# A minibinder for a MarR family transcription regulator

The target is a MarR family transcription regulator, with this sequence: MSEQESYYKKKQDPSLKLFVVLTKAQRSVADLVRDDIQRYGLNPTEFGVLELLYHEGEQPLQKIGEKILLASGSITYVVDKLEKKEYLERIPCPNDRRITFASITEKGREFLNDIFPDHWKQIERITGGLTDEEKVQAIELLKKLGKNTEGNQD

The starting minibinder is: GEEDEDEVSVVVMAFLDQFDTVLVLIKDMLEDPDEVTEEQAEKMIEEFEELMKNFSIEQLREMLEVVEEQSEDSELVKQLKEMIEKLIENR

The two are predicted to dock like this:
């Protein structure tokens, strides 16, 4: 088998092709979603914090930072920005003064309620290369793929 | 619940990598540097430096370009520039 034939066979390998296609698709979708979020006047880190509080309720800054992968200085900065915009408020923990909770305000909740319909339409448009049936199939396949990687972390 | 599917509220975090996160924060800080206290800047720059140790030379140069595009030579700009240049020199 020639080197050129071996190269073509590896390039056609479903495992390698799946990896390349998955990586490219994820990047393309993520870039468009990031651009959409910025149109609303929040950067992605601000949006992530606010969306987290909207869905999960108030929680300590440290827990927020762990969930969105921001270190303590960075989470404090993002929370400061959102507090100045009046989208969240800090609530001191009565039992430990070193712990501060963040809670979404009514203004923050209204802001997200105003933009969510357009945001969801943009997600629909961004993923519109697939039919609804194809999206369901892709979700099942990607979940299956993701569960297998848990076993490979060892 | 399940650790992989019921974390819908963290969708934004699923597509932010370390490079994007640092870039977003640096751009935001530079947009209004007077809103960043000296203590905040120092702590965040330390956090950025730790993450940026894993960045490629091309990523570091892109960050430096963003910082150098600033028309004002604030203390924040100076600190970010010095940190990024040090990381590039240590390559």
């Amino acid at each position: 088998m020639s080197e050129q034939e071996s190269y073509y066979k590896k390039k056609q390998d479903p495992s390698l092709k799946l990896f390349v296609v998955l990586t490219k698709a994820q990047r393309s979708v993520a870039d468009l979603v990031r651009d959409d979020i910025q149109r609303y006047g929040l950067n992605p880190t601000e949006f992530g914090v606010l969306e987290l509080l909207y869905h999960e309720g108030e929680q300590p800054l440290q827990k927020i930072g762990e969930k969105i992968l921001l270190a303590s200085g960075s989470i404090t900065y993002v929370v400061d920005k959102l507090e100045k915009k009046e989208y969240l408020e800090r609530i001191p923990c009565p039992n430990d003064r070193r712990i501060t909770f963040a809670s979404i305000t009514e203004k923050g909740r209204e802001f997200l309620n105003d933009i969510f319909p357009d945001h969801w339409k943009q997600i629909e448009r961004i993923t519109g290369g697939l039919t609804d049936e194809e999206k369901v199939q892709a979700i099942e396949l990607l979940k299956k793929l993701g569960k297998n990687t848990e076993g490979n972390q060892d | 619940g399940e650790e992989d599917e019921d974390e819908v509220s963290v969708v934004v975090m699923a597509f932010l990598d370390q490079f994007d996160t640092v870039l977003v924060l640096i751009k935001d800080m530079l947009e209004d540097p007077d809103e960043v206290t000296e203590e905040q800047a120092e702590k965040m720059i330390e956090e950025f430096e730790e993450l940026m140790k894993n960045f490629s030379i091309e990523q570091l140069r892109e960050m430096l370009e963003v910082v150098e595009e600033q028309s004002e030579d604030s203390e924040l700009v100076k600190q970010l520039k010095e940190m990024i240049e040090k990381l590039i020199e240590n390559r």

All structures and effects described here come from computation, and none has been measured in an experiment.

## The binder's three helices

What happens when the binder receives p.Glu2Pro in its N-terminal loop, p.Phe15Ile in helix 1 and p.Val24Ile in helix 2? The design comes out ahead in the prediction and becomes the baseline. Ile15 keeps the old ring's contacts with target Ala30, Val33 and Arg34, adding a backbone hydrogen bond to Arg34. Ile24 still covers target Asn43 and Pro44 and now reaches Thr45. Position 2 has no steady partner before or after. Better packing by the isoleucines is plausible, though neither is tested alone.

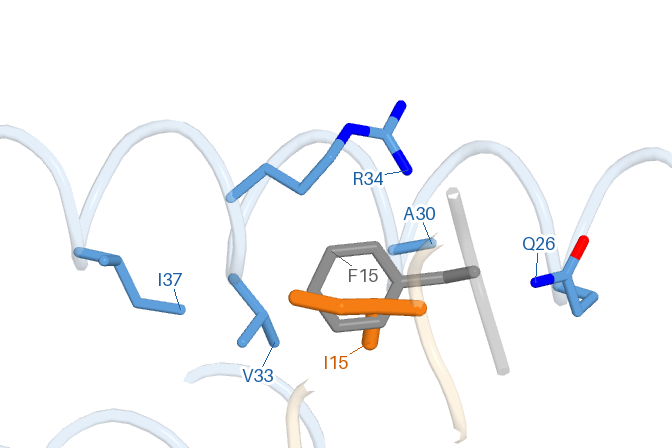
Binder p.Phe15Ile beside target Ala30, Val33 and Arg34, with the old side chain gray, the new one orange and target residues blue. These views use one predicted model apiece and draw its polar contacts as dashes; the text follows the consensus of the predictions, so the two can differ.

How does this baseline take p.Asp20Trp and p.Ile24Val in helix 2, with p.Glu47Ala in helix 3? The variant scores far below it. Trp20 lies against target Arg34 and Pro44 but cannot replace aspartate's salt bridge to Arg34. Val24 no longer reaches target Asn43, and Ala47 loses the hydrogen bond to the target's Gly73 backbone. Giving up these polar interactions probably costs more than the ring provides.

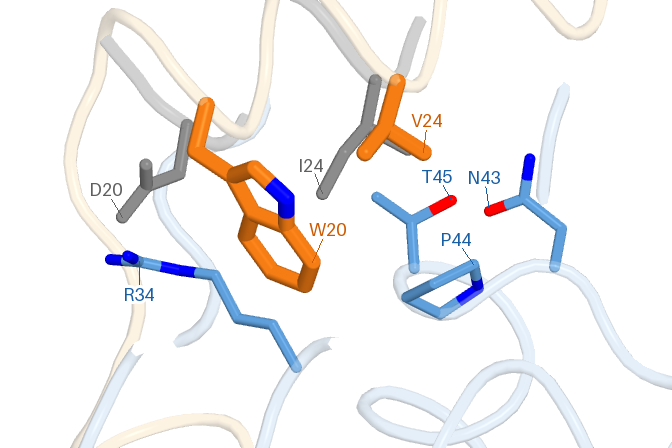
Binder p.Ile24Val and p.Asp20Trp with target Arg34, Asn43, Pro44 and Thr45.

What about p.Ser9Tyr in the N-terminal loop, with p.Gln40Leu and p.Glu47Asp in helix 3? The prediction is about level, and the baseline stays. Where serine touched target His55, Tyr9 also meets Leu52 and hydrogen-bonds to Glu56, but neighbouring binder Val10 loses its packing there. Leu40 trades a hydrogen bond to target Asp80 for contact with Gly73, Thr76 and Tyr77. Asp47 retains the bond to Gly73. Gains and losses may cancel.

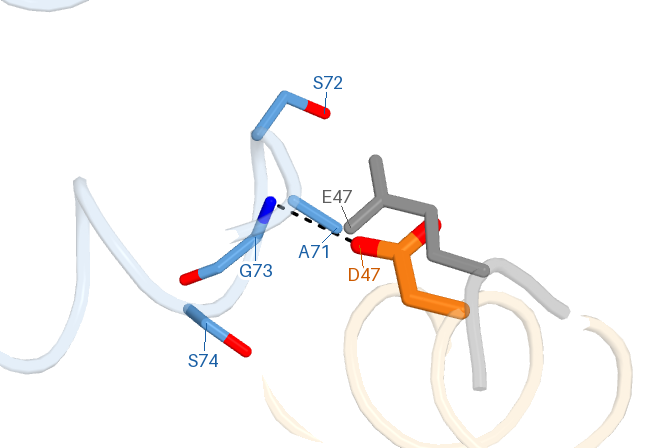
Binder p.Glu47Asp beside target Ala71, Ser72, Gly73 and Ser74.

Where do p.Glu3Phe, near the N-terminus, and p.Thr21Val, in helix 2, leave the design? It scores above the baseline, and both substitutions are carried forward. Glu3 had no steady partner, whereas Phe3 rests on target Gly146, Lys147 and Glu150. Thr21 only grazed the target, while Val21 packs against its Thr45 and Leu69. Valine replaces a hydroxyl with a methyl, which likely suits a leucine neighbour. Binder Gln18 also gains a hydrogen bond to the Leu69 backbone. Either substitution could account for the gain.

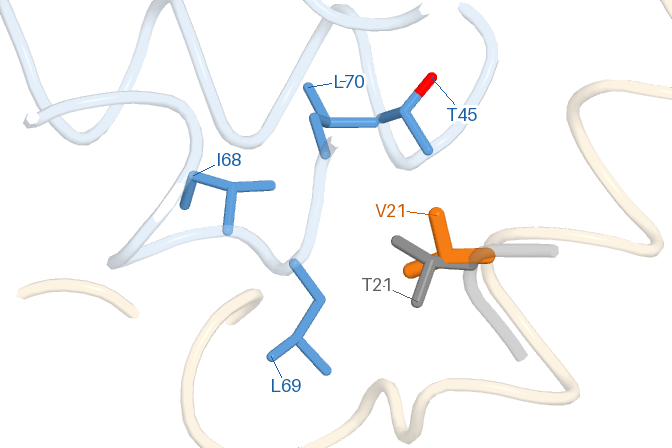
Binder p.Thr21Val among target Thr45, Ile68, Leu69 and Leu70.

## The N-terminal loop and helix 1

What follows from p.Val10Trp in the loop, together with p.Glu42Gln and p.Glu47Asp in helix 3? This step comes out behind in the prediction. Val10 sat against target Glu51, Leu52 and His55, but Trp10 touches only Glu56, and binder Ser9 loses its backbone hydrogen bond to His55. Position 42 remains without steady contact, and Asp47 again holds target Gly73 while losing Ser72. The bulky indole may fit poorly in valine's place.

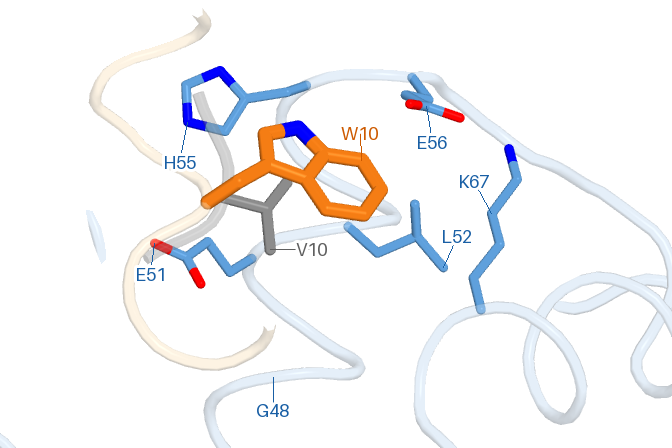
Binder p.Val10Trp near target Glu51, Leu52, His55 and Glu56.

Does pairing p.Ser9Gly with p.Leu25Ile in helix 2 change the picture? The design scores level with the baseline, which is retained. Gly9 gives up serine's contacts with target His55. Ile25 keeps leucine's packing on target Leu70 and Tyr77 and adds Thr45. This hydrophobic patch seems to accept either isomer, and the serine appears dispensable in this combination.

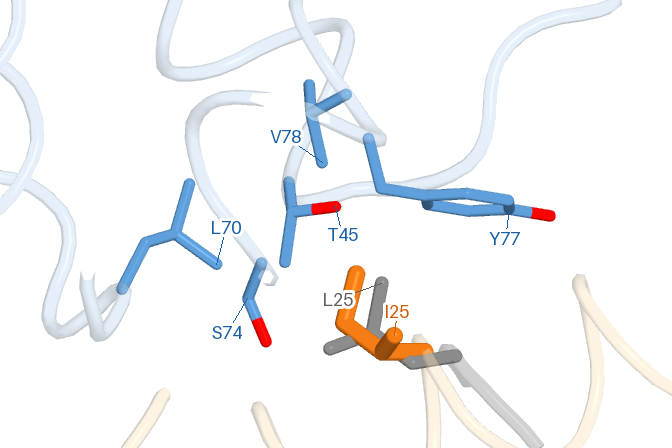
Binder p.Leu25Ile beside target Thr45, Leu70 and Tyr77.

How do three conservative substitutions, p.Asp4Glu, p.Ile15Leu and p.Glu47Asp, fare together? They come out far behind in the prediction. Glu4 loses aspartate's salt bridge to target Lys147. Leu15 still touches target Ala30 and Val33 but no longer Arg34, while Asp47 keeps its bond to Gly73. Since Asp47 also appeared in a level design, suspicion falls more on positions 4 and 15, where side-chain length and branching may matter even with the chemistry unchanged.

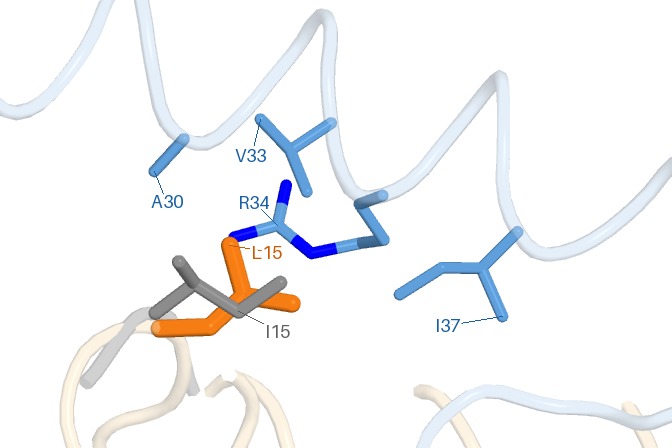
Binder p.Ile15Leu against target Ala30, Val33 and Arg34.

And if p.Ile15Phe restores the original ring, alongside p.Gln18Leu in helix 2? The pair scores far below the baseline. Phe15 keeps isoleucine's partners and adds target Ile37, so its own contacts do not explain the drop. Leu18 touches target Leu69 but cannot form glutamine's hydrogen bond to that backbone, and binder Val21 loses Leu69 too. The result fits a preference for Ile15, although the missing bond could also be responsible.

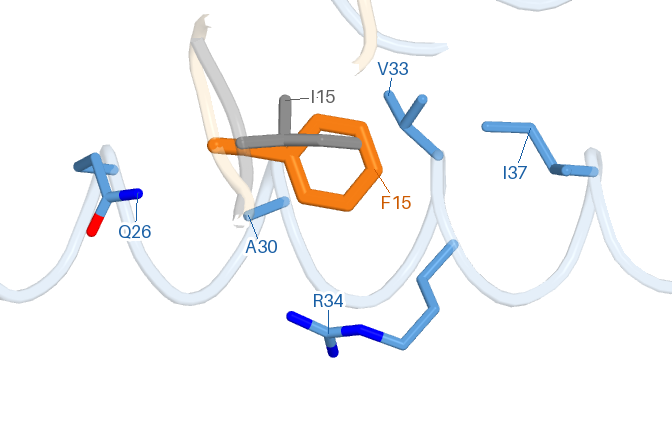
Binder p.Ile15Phe with target Ala30, Val33, Arg34 and Ile37.

## The acidic side chains

What comes of p.Glu35Gln and p.Val36Leu, in the loop after helix 2, combined with p.Glu47Leu? The design falls far behind in the prediction. Gln35 swaps a salt bridge to target Lys84 for a hydrogen bond to Tyr77, on which Leu36 packs as valine did. Leu47 touches target Ala71 and Ser74 but cannot bond to the Gly73 backbone. Binder Gln40 and Lys43 also lose hydrogen bonds, to target Asp80 and Ser72, suggesting that helix 3 relies on a polar network.

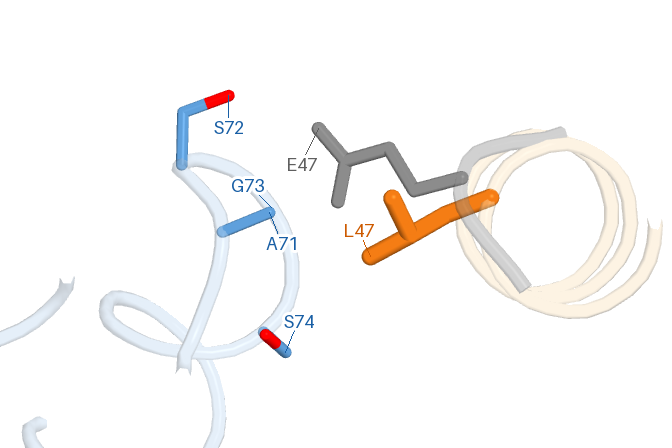
Binder p.Glu47Leu beside target Ala71, Ser72, Gly73 and Ser74.

What is the effect of p.Glu5Asp, p.Asp20Phe and p.Glu35Gly? Together they score far below the baseline. Glu5 only brushed target Lys143, so little is lost there. Phe20 leans on target Arg34 without the former salt bridge, and Gly35 leaves target Lys84 without its acidic partner. The lost charge pairs are the likeliest cause, though their shares cannot be separated.

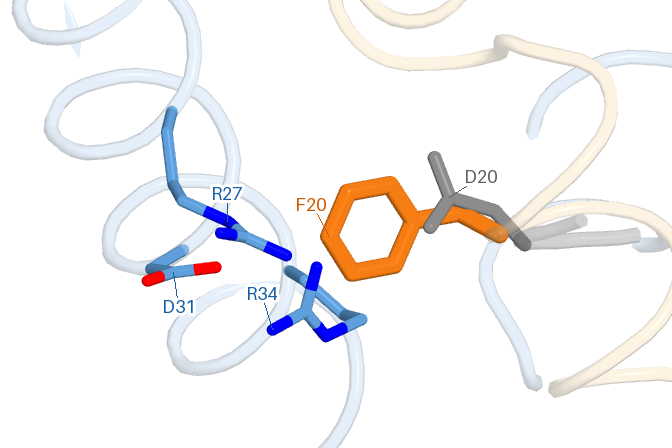
Binder p.Asp20Phe near target Arg27, Asp31 and Arg34.

## The surface around target Glu51 and His55

How does the binder respond to p.Ser9Gly, p.Val12Ala in helix 1 and p.Asp20Glu? The prediction is essentially unchanged, and so is the baseline. Gly9 only skims target Glu51 and His55. Ala12 loses valine's contact with target Phe47 but keeps Gly48 and the backbone hydrogen bond to Glu51. Glu20 preserves the salt bridge to target Arg34, although it approaches the like-charged Asp31. Keeping these polar links may be why the step is tolerated.

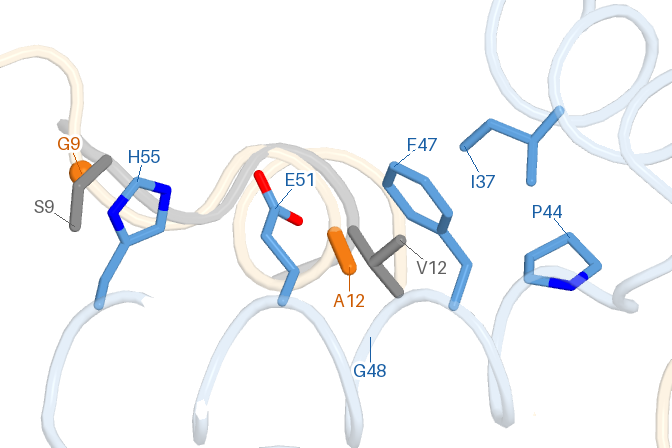
Binder p.Val12Ala and p.Ser9Gly with target Phe47, Gly48, Glu51 and His55.

What if p.Val10Trp and p.Glu42Gln come with p.Leu25Val? The variant scores below the baseline. Trp10 now lies on target Leu52 and Lys67, having left Glu51 and His55, and binder Met13 loses its own contact with Lys67. Val25 keeps target Leu70 and Tyr77, and Gln42 has no steady partner. The tryptophan may be crowding a neighbour that was already well placed.

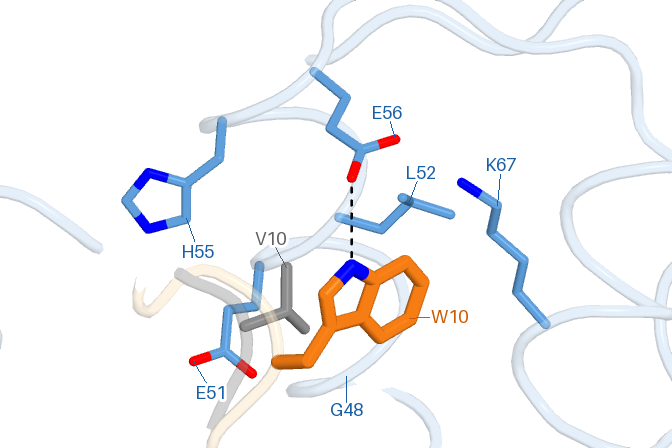
Binder p.Val10Trp near target Glu51, Leu52, His55 and Lys67.

Where does the combination of p.Ser9Phe, p.Met13Leu in helix 1 and p.Asp20Glu land? It comes out far behind in the prediction. Yet Phe9 keeps target His55, Leu13 keeps Lys67 and Ile68, and Glu20 keeps the salt bridge to Arg34. Nearby, binder Leu16 loses target Arg34 and Pro44, and binder Val11 loses Ile123. Leucine may fit less well than flexible methionine, but the contacts give no clear reason for so large a drop.

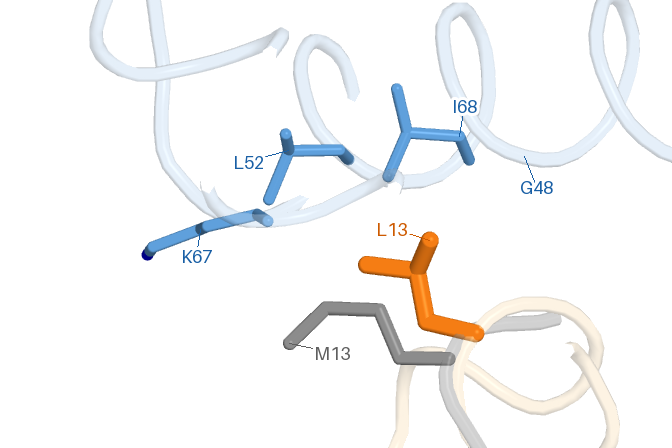
Binder p.Met13Leu beside target Leu52, Lys67 and Ile68.

How do p.Val12Arg and p.Asp28Ile, in helices 1 and 2, compare with the baseline? They score far below it. Arg12 loses valine's packing on target Phe47 and Gly48 and its backbone bond to Glu51, while binder Ser9 comes away from His55. Ile28 still touches target Asn43, Tyr77 and Lys81, but without aspartate's hydrogen bonds and salt bridge. Arginine is probably too long for its site, and isoleucine too nonpolar for its own.

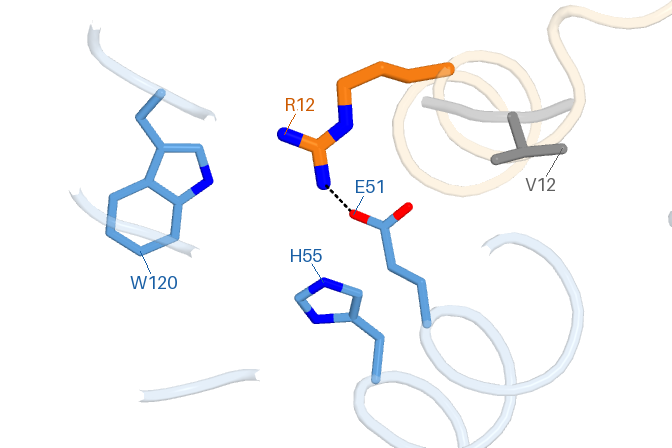
Binder p.Val12Arg near target Glu51, His55 and Trp120, with the old binder laid onto the new pose.

## Helix 3 and the N-terminal segment

What do p.Asp4Ser and p.Met44Gly, the latter in helix 3, do to the design? It ends up far behind in the prediction. Ser4 cannot keep the salt bridge to target Lys147. Met44 covered target Gly73, Ser74 and Tyr77, whereas glycine makes no steady contact and tends to destabilize helices. Either loss could matter.

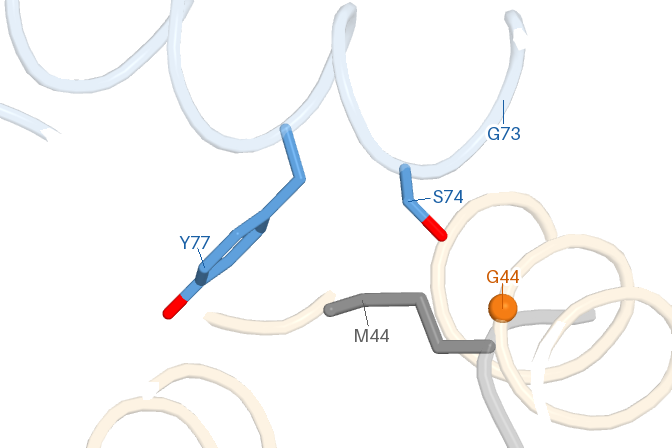
Binder p.Met44Gly opposite target Gly73, Ser74 and Tyr77.

What about p.Val11Ile in helix 1 with p.Asp20Pro in helix 2? This pair scores far below the baseline. Ile11 reaches target Ile37, Phe47, Glu51 and His119, but loses valine's contact with Ile123 and its backbone bond to Glu51. Binder Ser9 also lets go of target His55. Pro20 touches target Arg34 without a salt bridge and may distort the helix, so the isoleucine cannot be judged separately.

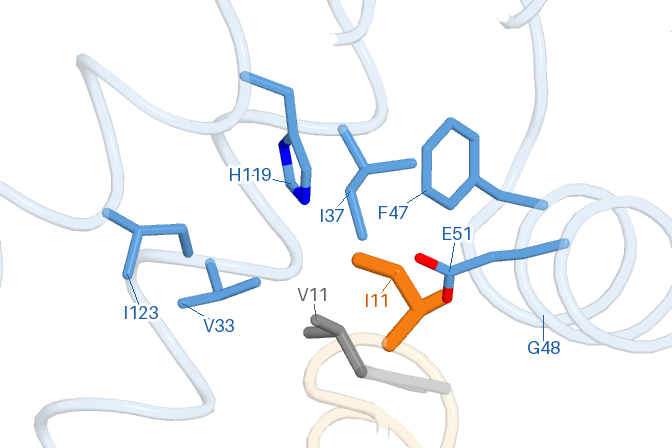
Binder p.Val11Ile among target Ile37, Phe47, Glu51, His119 and Ile123.

How does p.Val10Trp fare alongside p.Val12Ala and p.Asp28Ser? The design comes out behind in the prediction. Trp10 touches target Leu52, His55 and Glu56 but loses Glu51. Ala12 keeps its backbone bond to Glu51 while giving up packing on Phe47 and Gly48. Ser28 still hydrogen-bonds to target Tyr77 but loses Asn43 and the salt bridge to Lys81. Every design with Trp10 trails the baseline, which points to its bulk without isolating it.

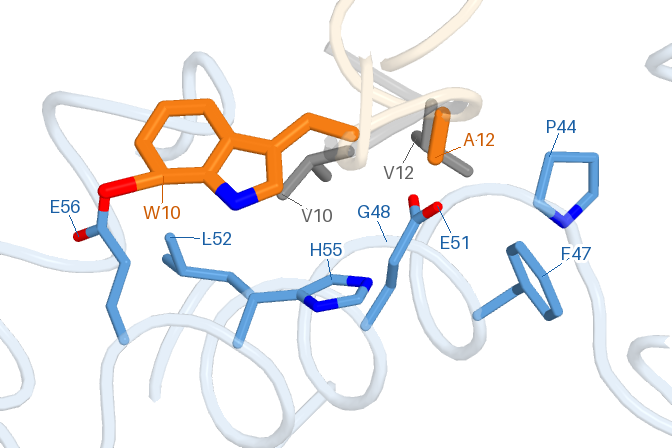
Binder p.Val10Trp and p.Val12Ala with target Phe47, Gly48, Glu51, Leu52, His55 and Glu56.

## The whole interface

The best design is the baseline from the fourth step, carrying p.Glu2Pro, p.Glu3Phe, p.Phe15Ile, p.Thr21Val and p.Val24Ile. It scores far above the starting binder, and its interface is predicted with confidence.

Its sequence is: GPFDEDEVSVVVMAILDQFDVVLILIKDMLEDPDEVTEEQAEKMIEEFEELMKNFSIEQLREMLEVVEEQSEDSELVKQLKEMIEKLIENR

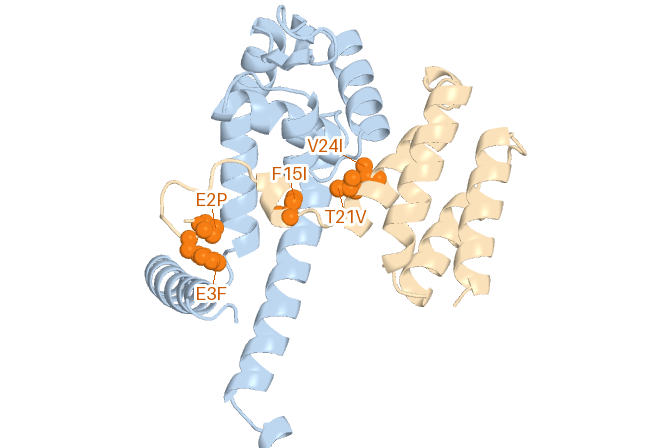
The final complex, with the target pale blue, the binder pale orange and side chains that differ from the start as orange spheres.

The predictions favor compact hydrophobic side chains through the middle of the interface: binder Val10, Val11 and Val12 around target Glu51, Ile15 on Ala30, Val33 and Arg34, and Val21 and Ile24 by Thr45. Binder position 25 accepts leucine or isoleucine against target Leu70 and Tyr77. The favored design also sets Phe3 on the target's C-terminal helix, Met13 on Lys67 and Ile68, and Met44 on Gly73, Ser74 and Tyr77.

Around this packing, the predictions favor acids at binder positions 4, 20, 28 and 35, paired respectively with target Lys147, Arg34, Lys81 and Lys84. They also favor Gln18 and an acid at 47, which hydrogen-bond to the target backbone at Leu69 and Gly73. The changes to avoid are bulky side chains at binder positions 10 and 12, leucine or phenylalanine at 15, glycine at 44, and uncharged replacements for those acids. Because substitutions always came in groups, each preference remains an inference from the computed results.